# Side-chain edits to a minibinder against Moritella aminopeptidase N

The site considered here on aminopeptidase N from Moritella poses a problem of mixed chemistry. Its strands and loops place nonpolar and aromatic side chains beside charged groups, so a binder must cover greasy surface while compensating any polar atoms it shields from water.

The target sequence, possibly a single domain of the enzyme, is: MNWTLATQQATDNILMLEHEAVSFENFMTLAPKLVTLLGARVCDKNWGADRHAWMLEYKDINLLFEFEDYTCSAWLAVTREEDQGILAEIATKLA

The starting design, a 63-residue minibinder, is: SRRRRWRRLFLFAMRNVAPGVPPRRLARILRRAGESGMTPEEIAAALPDFPAFRRRWLPPDEQ

Co-folded model of the target and the binder:
């Protein structure tokens, strides 16, 4: 499919994602597919130096959707520790 | 492939070596080492001494 969970995860405040085709150049085209899948809203978009950082709102919680091209890595992060439970919920939706 | 090797290195670093480092900062450190010519395998071998690796690849004002 499009966006999937990475097979391994690091910490509870970060949810690692994978997309076989994603790159710095096409993130703007591919990222909306995850946003739509989650039913999230895009609050802000920043990019540069081979990175993207989108601020999302999901169920009234702020999430950062980030991509870094050199390591070919994408993830969702919470901005507040108390919000990290939302990532487990998202993980079940993407499983 | 290159994509898979770098992704695996990044995950390895976050899980095992630098669990408290923000992903964007860790990615920057790994990128600088890679751009200097280090392979993912060479970086993985150096990462266990993370304080030394961080000093080498992250400017002092970002330490």
């Amino acid at each position: 499919m499009n966006w999937t969970l990475a097979t391994q995860q690091a910490t509870d405040n970060i949810l690692m994602l994978e997309h076989e085709a994603v790159s710095f150049e096409n993130f703007m085209t591919l990222a909306p597919k995850l946003v739509t899948l989650l039913g999230a809203r895009v609050c802000d978009k920043n990019w540069g130096a081979d990175r993207h950082a989108w601020m999302l709102e999901y169920k009234d919680i702020n999430l950062l959707f980030e991509f870094e091209d050199y390591t070919c890595s994408a993830w969702l992060a919470v901005t507040r520790e108390e919000d990290q439970g939302i990532l487990a919920e998202i993980a079940t939706k993407l499983a | 492939s290159r994509r898979r090797r770098w992704r695996r290195l990044f995950l390895f670093a976050m899980r095992n070596v630098a669990p408290g480092v923000p992903p964007r900062r860790l990615a920057r450190i790994l990128r600088r080492a890679g751009e200097s010519g280090m392979t993912p395998e060479e970086i993985a071998a150096a990462l266990p001494d993370f304080p030394a690796f961080r000093r080498r690849w992250l400017p002092p004002d970002e330490q």

All structures and effects on binding described here are computational predictions, and none is measured. Each mutant is made from, and compared with, the current lead, meaning the best design up to that point.

## Phe10Ala/Leu11Asn

In helix 1 of the binder, Phe10 lies against target Met16, Thr71, Ser73 and Trp75, and Leu11 against target Gln8 and Met16. If Phe10Ala/Leu11Asn is tested, it is expected to come out behind the starting design. No reliable bound arrangement emerges. Loss of nonpolar surface over target Met16 is a likely cause, although the edits cannot be separated.

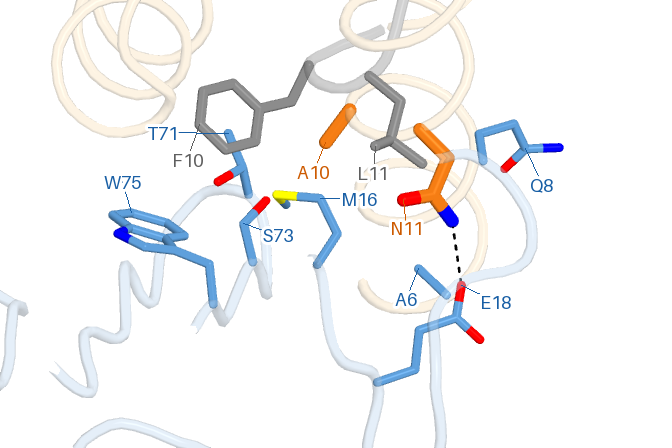
Phe10Ala/Leu11Asn near target Gln8, Met16, Thr71 and Trp75, with old side chains gray, new ones orange and target residues blue. In every panel, a dashed line is a polar contact in that particular model; the description keeps to bonds found in a majority of the models.

## Arg7Gln/Phe10Gln/Arg24Tyr

Besides Phe10, this mutant alters binder Arg7, which pairs with target Glu18 and touches Cys72, and Arg24 in helix 2, which grazes target Arg51, Glu66 and Trp75. For the binder carrying Arg7Gln/Phe10Gln/Arg24Tyr, predicted association is on par with the starting design, which remains the current lead.

Gln7 hydrogen-bonds to the backbone of target Cys72, Gln10 retains only Thr71, and Tyr24 rests against Arg51. Binder Met14 also reaches target Ile14. These gains may offset the loss of the phenyl ring.

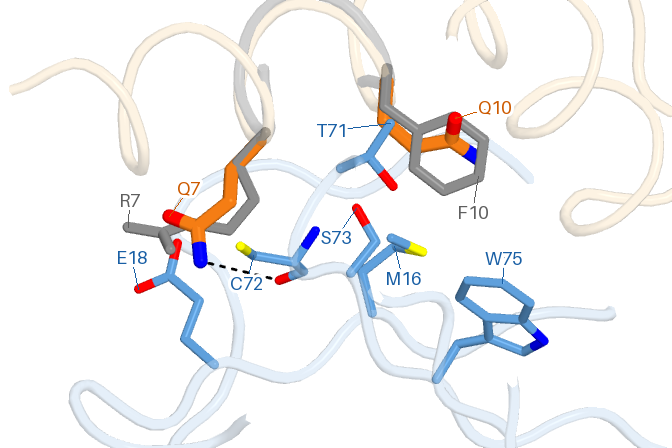
Arg7Gln/Phe10Gln beside target Met16, Glu18, Thr71, Cys72 and Trp75.

## Phe10Asp/Arg31Pro/Glu35Leu

Here Phe10 changes together with two residues of helix 2. Binder Arg31 forms a salt bridge with target Asp50, bonds to the Ala49 backbone and touches Tyr70, while binder Glu35 meets Tyr70 through packing and a backbone hydrogen bond. Phe10Asp/Arg31Pro/Glu35Leu is predicted to be strongly affinity-lowering. The binder cannot be placed with confidence, plausibly because a carboxylate is costly to bury and proline disrupts a helix.

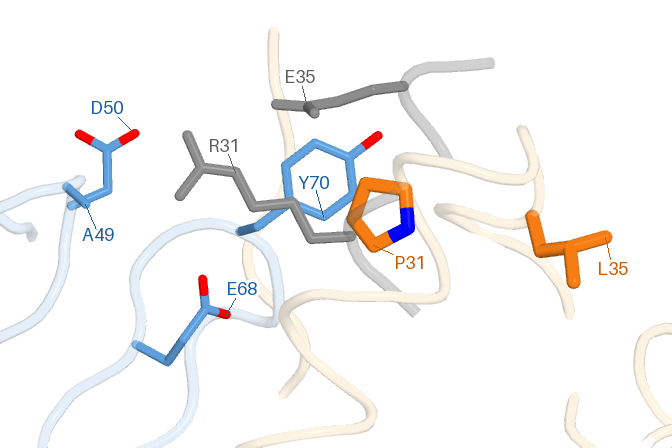
Arg31Pro/Glu35Leu, superposed on the earlier design's pose, with target Ala49, Asp50 and Tyr70.

## Trp6Met/Leu11Tyr/Met14Arg

Along binder helix 1, Trp6 covers target Tyr70 and Thr71, Leu11 meets Gln8 and Met16, and Met14 meets Ala10 and Met16. When Trp6Met/Leu11Tyr/Met14Arg is introduced, the modelled complex is tighter, and this mutant becomes the current lead.

Met6 keeps target Tyr70, Arg14 keeps Met16, and Tyr11 adds Ala6 to the leucine's partners. Elsewhere, binder Arg3 gains a salt bridge and a backbone hydrogen bond with target Asp69, although some contacts lapse, including that of Phe10 with target Trp75. The tyrosine's longer reach and the new charge pair may both help, but no single edit can be credited.

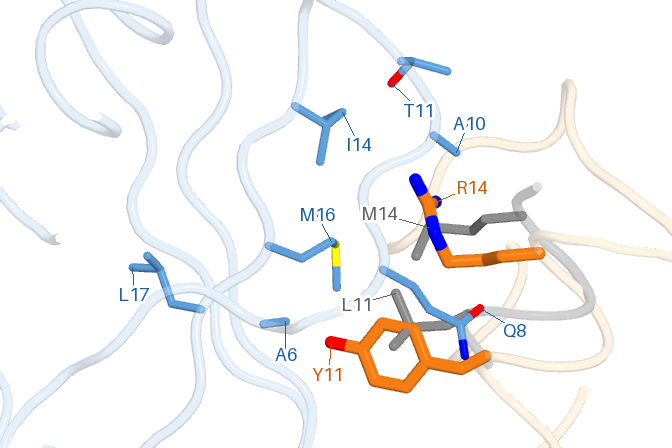
Leu11Tyr/Met14Arg among target Ala6, Gln8, Ala10 and Met16.

## Phe10Ser

In the current lead, binder Phe10 sits against target Met16, Thr71 and Ser73. If Phe10Ser is tested, it should fall far behind in predicted binding. No dependable complex is obtained. This isolated edit suggests that the position needs enough bulk to span the neighboring strands, which a short, polar serine lacks.

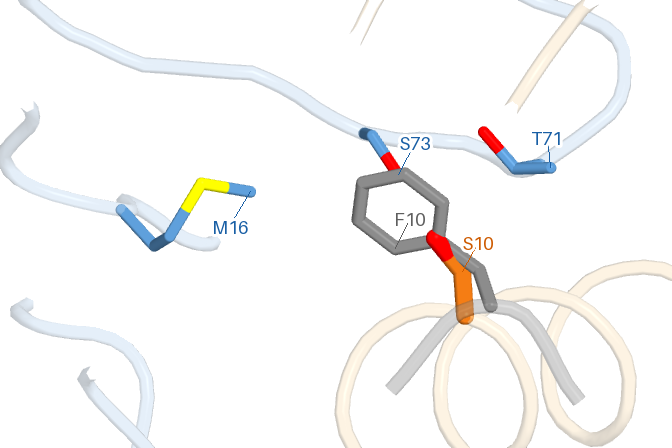
Phe10Ser facing target Met16, Thr71 and Ser73.

## Ala27Ile/Ile29Met

In binder helix 2, Ala27 touches only target Glu68, and Ile29 has no persistent partner on the target. For the binder carrying Ala27Ile/Ile29Met, computed association is favored over the current lead, and both edits are carried forward.

Ile27 reaches target Glu68, Tyr70, Thr71 and Trp75, whereas Met29 still makes no lasting contact. Binder Arg7 also gains a hydrogen bond to the target Cys72 backbone. The branched isoleucine probably fills space that alanine leaves empty, although an indirect contribution from Met29 cannot be excluded.

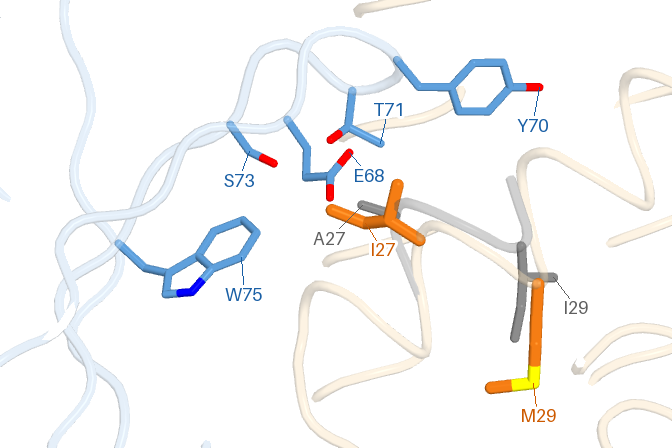
Ala27Ile/Ile29Met with target Glu68, Tyr70, Thr71 and Trp75.

## Phe10Leu/Arg24Lys/Arg28Trp

Binder Arg24 now pairs with target Glu66 and lies against Glu68 and the like-charged Arg51, which binder Arg28 also approaches. Phe10 still covers target Met16, Thr71 and Ser73. Phe10Leu/Arg24Lys/Arg28Trp is classed by prediction as sharply affinity-lowering, and it yields no trustworthy binding geometry. Leucine may substitute poorly for a flat ring, but the altered charge pair or the bulky tryptophan could also be responsible.

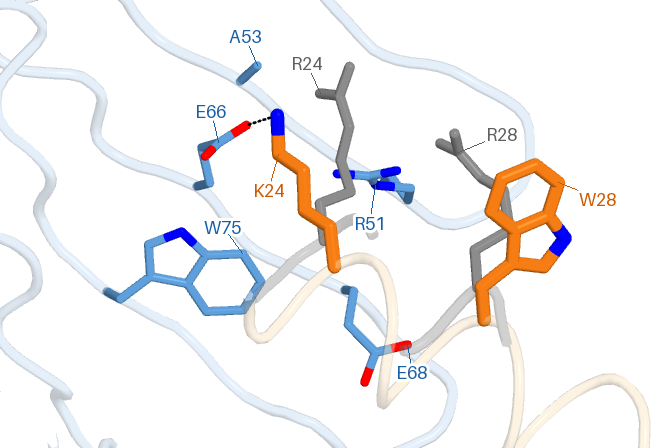
Arg24Lys/Arg28Trp near target Arg51, Glu66 and Glu68.

## Arg31Ile/Gly34Met

Further along helix 2, binder Arg31 pairs with target Asp50 and leans on Tyr70, which binder Gly34 only brushes. When Arg31Ile/Gly34Met is introduced, the predicted complex is much weaker.

Both new side chains contact target Tyr70, but the Asp50 salt bridge disappears. Helix 1 also trades contacts: Arg7 gains target Glu18, while Arg2 loses its packing against Tyr70 and Arg3 its bond to the Asp69 backbone. Added bulk may therefore shift the binder on this loop.

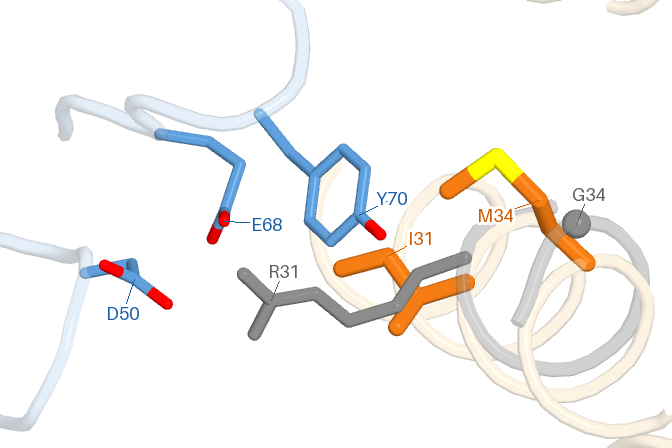
Arg31Ile/Gly34Met beside target Asp50, Glu68 and Tyr70.

## Arg3Lys

Near the start of helix 1, binder Arg3 engages target Asp69 through a salt bridge and a hydrogen bond to its backbone. If Arg3Lys is tested, it is expected to come out ahead, and it becomes the current lead. Lys3 keeps the salt bridge and packs against Asp69, without the backbone bond. The slimmer side chain may fit the loop more easily, though the contacts do not clearly explain the gain.

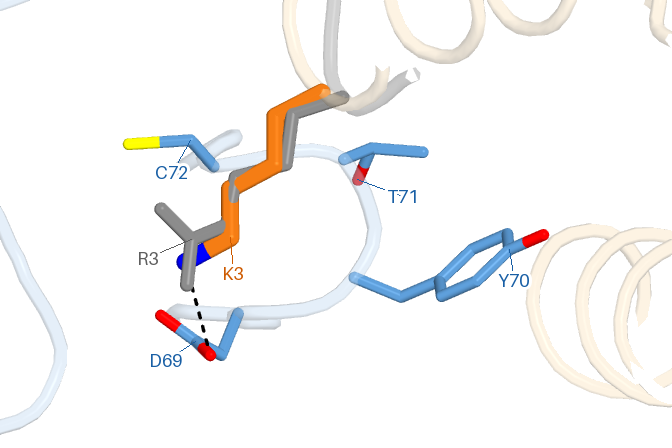
Arg3Lys alongside target Asp69, Tyr70, Thr71 and Cys72.

## Ile27His

Binder Ile27 occupies the space bounded by target Glu68, Tyr70, Thr71 and Trp75. For the binder carrying Ile27His, predicted association is heavily disfavored relative to the current lead. Its placement becomes uncertain, presumably because a flat, polar imidazole matches this space less well than a branched hydrocarbon does.

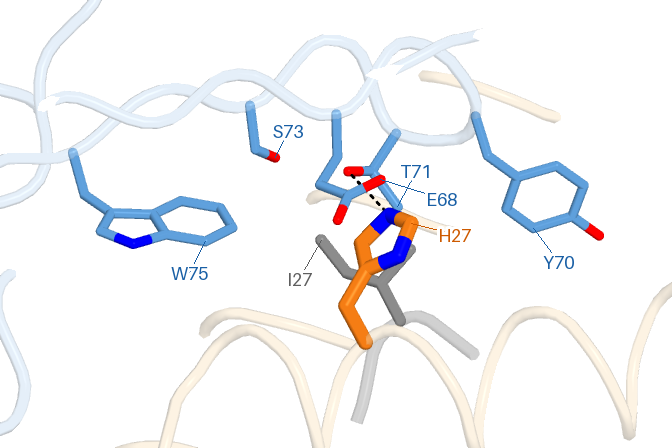
Ile27His amid target Glu68, Tyr70, Thr71 and Trp75.

## Arg24Lys/Ile27Arg/Arg31His

This mutant replaces the same isoleucine along with binder Arg24, the partner of target Glu66, and Arg31, which now contacts only target Tyr70. Arg24Lys/Ile27Arg/Arg31His is computed to lower affinity greatly, and no well-defined interface results. Forcing a charge into the space that isoleucine fills is a reasonable explanation, consistent with the histidine result, but the other edits may contribute.

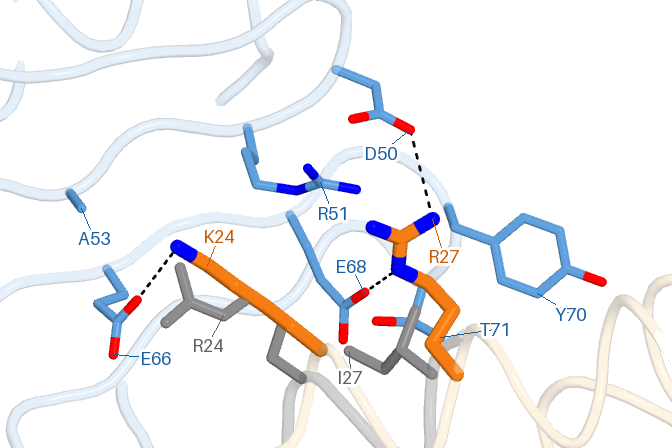
Arg24Lys/Ile27Arg with target Arg51, Glu66, Glu68 and Tyr70.

## Pro23Lys

Binder Pro23, in helix 2, rests on target Ile14 and Trp75. When Pro23Lys is introduced, the modelled complex is far weaker. There is no reliable structure to inspect, but the compact proline ring likely suits this nonpolar patch better than a long, charged chain. It may also help set the local backbone shape.

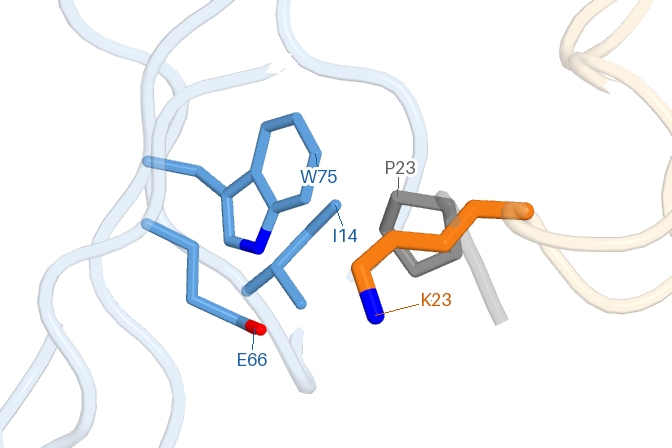
Pro23Lys near target Ile14, Glu66 and Trp75.

## Arg7Leu

In helix 1, binder Arg7 lies along target Thr71 and Ser73 and hydrogen-bonds to the Cys72 backbone. If Arg7Leu is tested, it is predicted to trail the current lead.

Leu7 retains only target Thr71, and binder Tyr11 loses target Ala6, although Arg15 gains a hydrogen bond to target Gln8. The leucine side chain cannot bond to the backbone as arginine and the earlier glutamine do, which may explain the decline.

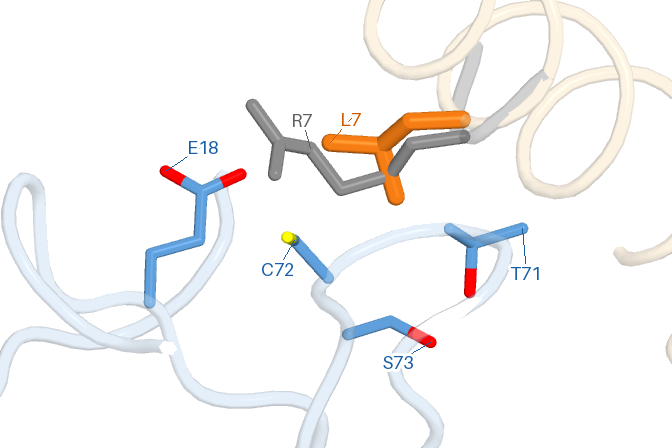
Arg7Leu beside target Glu18, Thr71, Cys72 and Ser73.

## Phe10Leu/Arg24Ile/Arg31Leu

In the current lead, Phe10 touches target Met16, Thr71, Ser73 and once again Trp75, while Arg24 pairs with target Glu66 and Arg31 meets Tyr70. For the binder carrying Phe10Leu/Arg24Ile/Arg31Leu, association is predicted to be strongly disfavored, with no credible bound orientation. Aliphatic side chains apparently cannot replace the ring and both arginines at once, though the individual costs are unresolved.

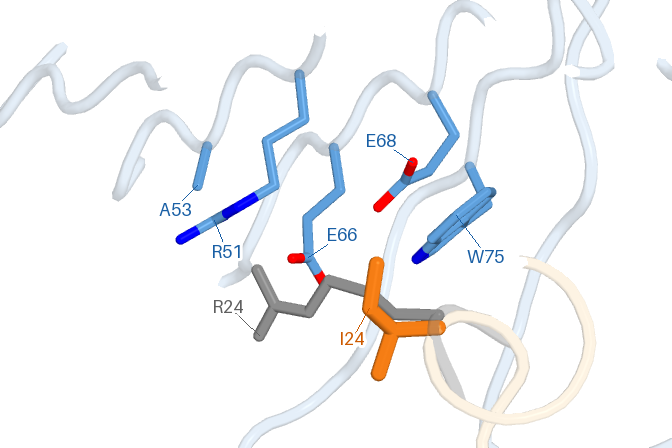
Arg24Ile, overlaid on the earlier design's pose, with target Arg51, Glu66 and Glu68.

## Leu30Asn

Binder Leu30, in helix 2, makes only glancing contact with target Tyr70. Leu30Asn is predicted to be severely affinity-lowering, and the binding mode is left undefined. So marginal a contact does not explain the result. Leucine may instead support the binder's own fold, which asparagine, a polar residue and poor helix former, could weaken.

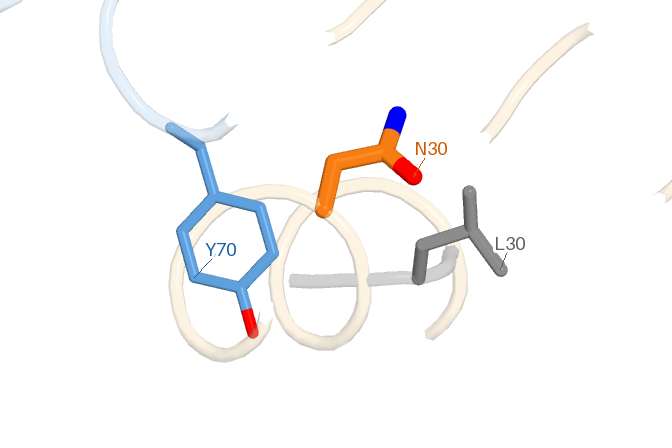
Leu30Asn, placed on the earlier design's pose, next to target Tyr70.

## Lys3Gln

Binder Lys3 lies against target Asp69 and forms a salt bridge with it. When Lys3Gln is introduced, the predicted complex is about as tight as before, and the current lead is retained. Gln3 bonds to the backbone of target Asp69 and touches Thr71 and Cys72, while binder Arg7 loses target Ser73. Neutral polar contacts thus seem able to replace the charge pair.

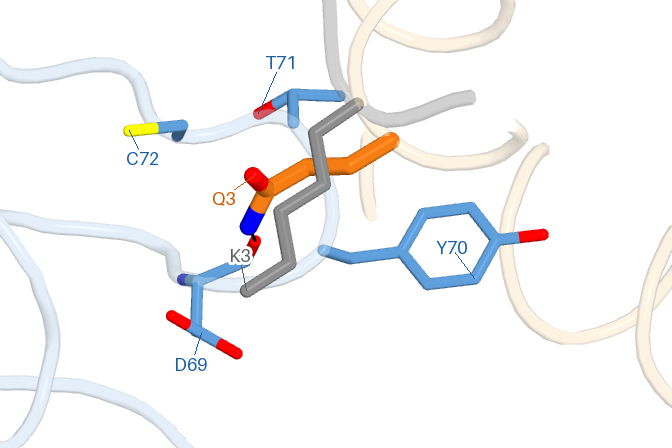
Lys3Gln with target Asp69, Tyr70, Thr71 and Cys72.

## What the target asks of a binder

The best design overall carries Arg3Lys/Trp6Met/Leu11Tyr/Met14Arg/Ala27Ile/Ile29Met. Its interface is confidently modelled, and its predicted binding is far better than that of the starting design.

Its sequence is: SRKRRMRRLFYFARRNVAPGVPPRRLIRMLRRAGESGMTPEEIAAALPDFPAFRRRWLPPDEQ

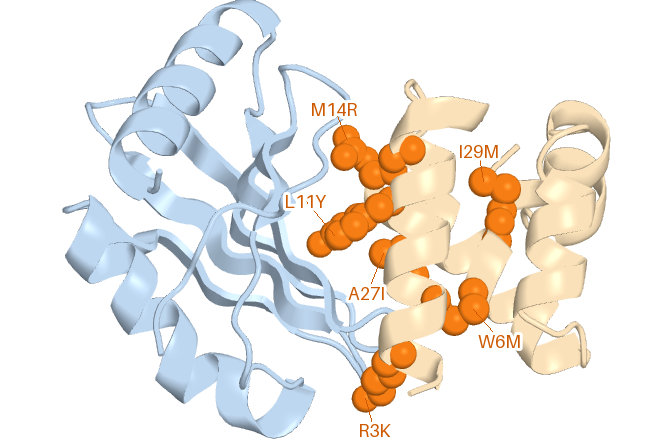
The whole final complex, with the target pale blue, the binder pale orange and side chains that differ from the start as orange spheres.

The predictions favor a nonpolar center in which binder Phe10, Pro23 and Ile27 all meet target Trp75 and together cover Ile14, Met16, Tyr70 and Thr71. An aromatic ring suits position 10, compact proline position 23 and a branched hydrocarbon position 27. Glutamine at 10 is tolerated in one combination, but is never tried alone. Binder Met6 against target Tyr70, with Tyr11 and Arg14 around Met16, extends this center, and these residues are favored as a group. In the final model, Tyr11 and Arg14 also hydrogen-bond to target Glu18 and Thr11, respectively.

At the edges, the predictions favor polar side chains: lysine or glutamine at binder position 3 beside target Asp69, and a hydrogen-bond donor at 7 for the target Cys72 backbone. Keeping binder Arg24 by target Glu66 and Arg31 by Tyr70 is prudent, although that evidence comes only from combined edits. The changes to avoid are a small polar residue at 10, lysine at 23, polar or charged residues at 27, leucine at 7, and paired nonpolar replacements at 31 and 34. Binder Leu30 is also best kept, despite how little of the target it meets.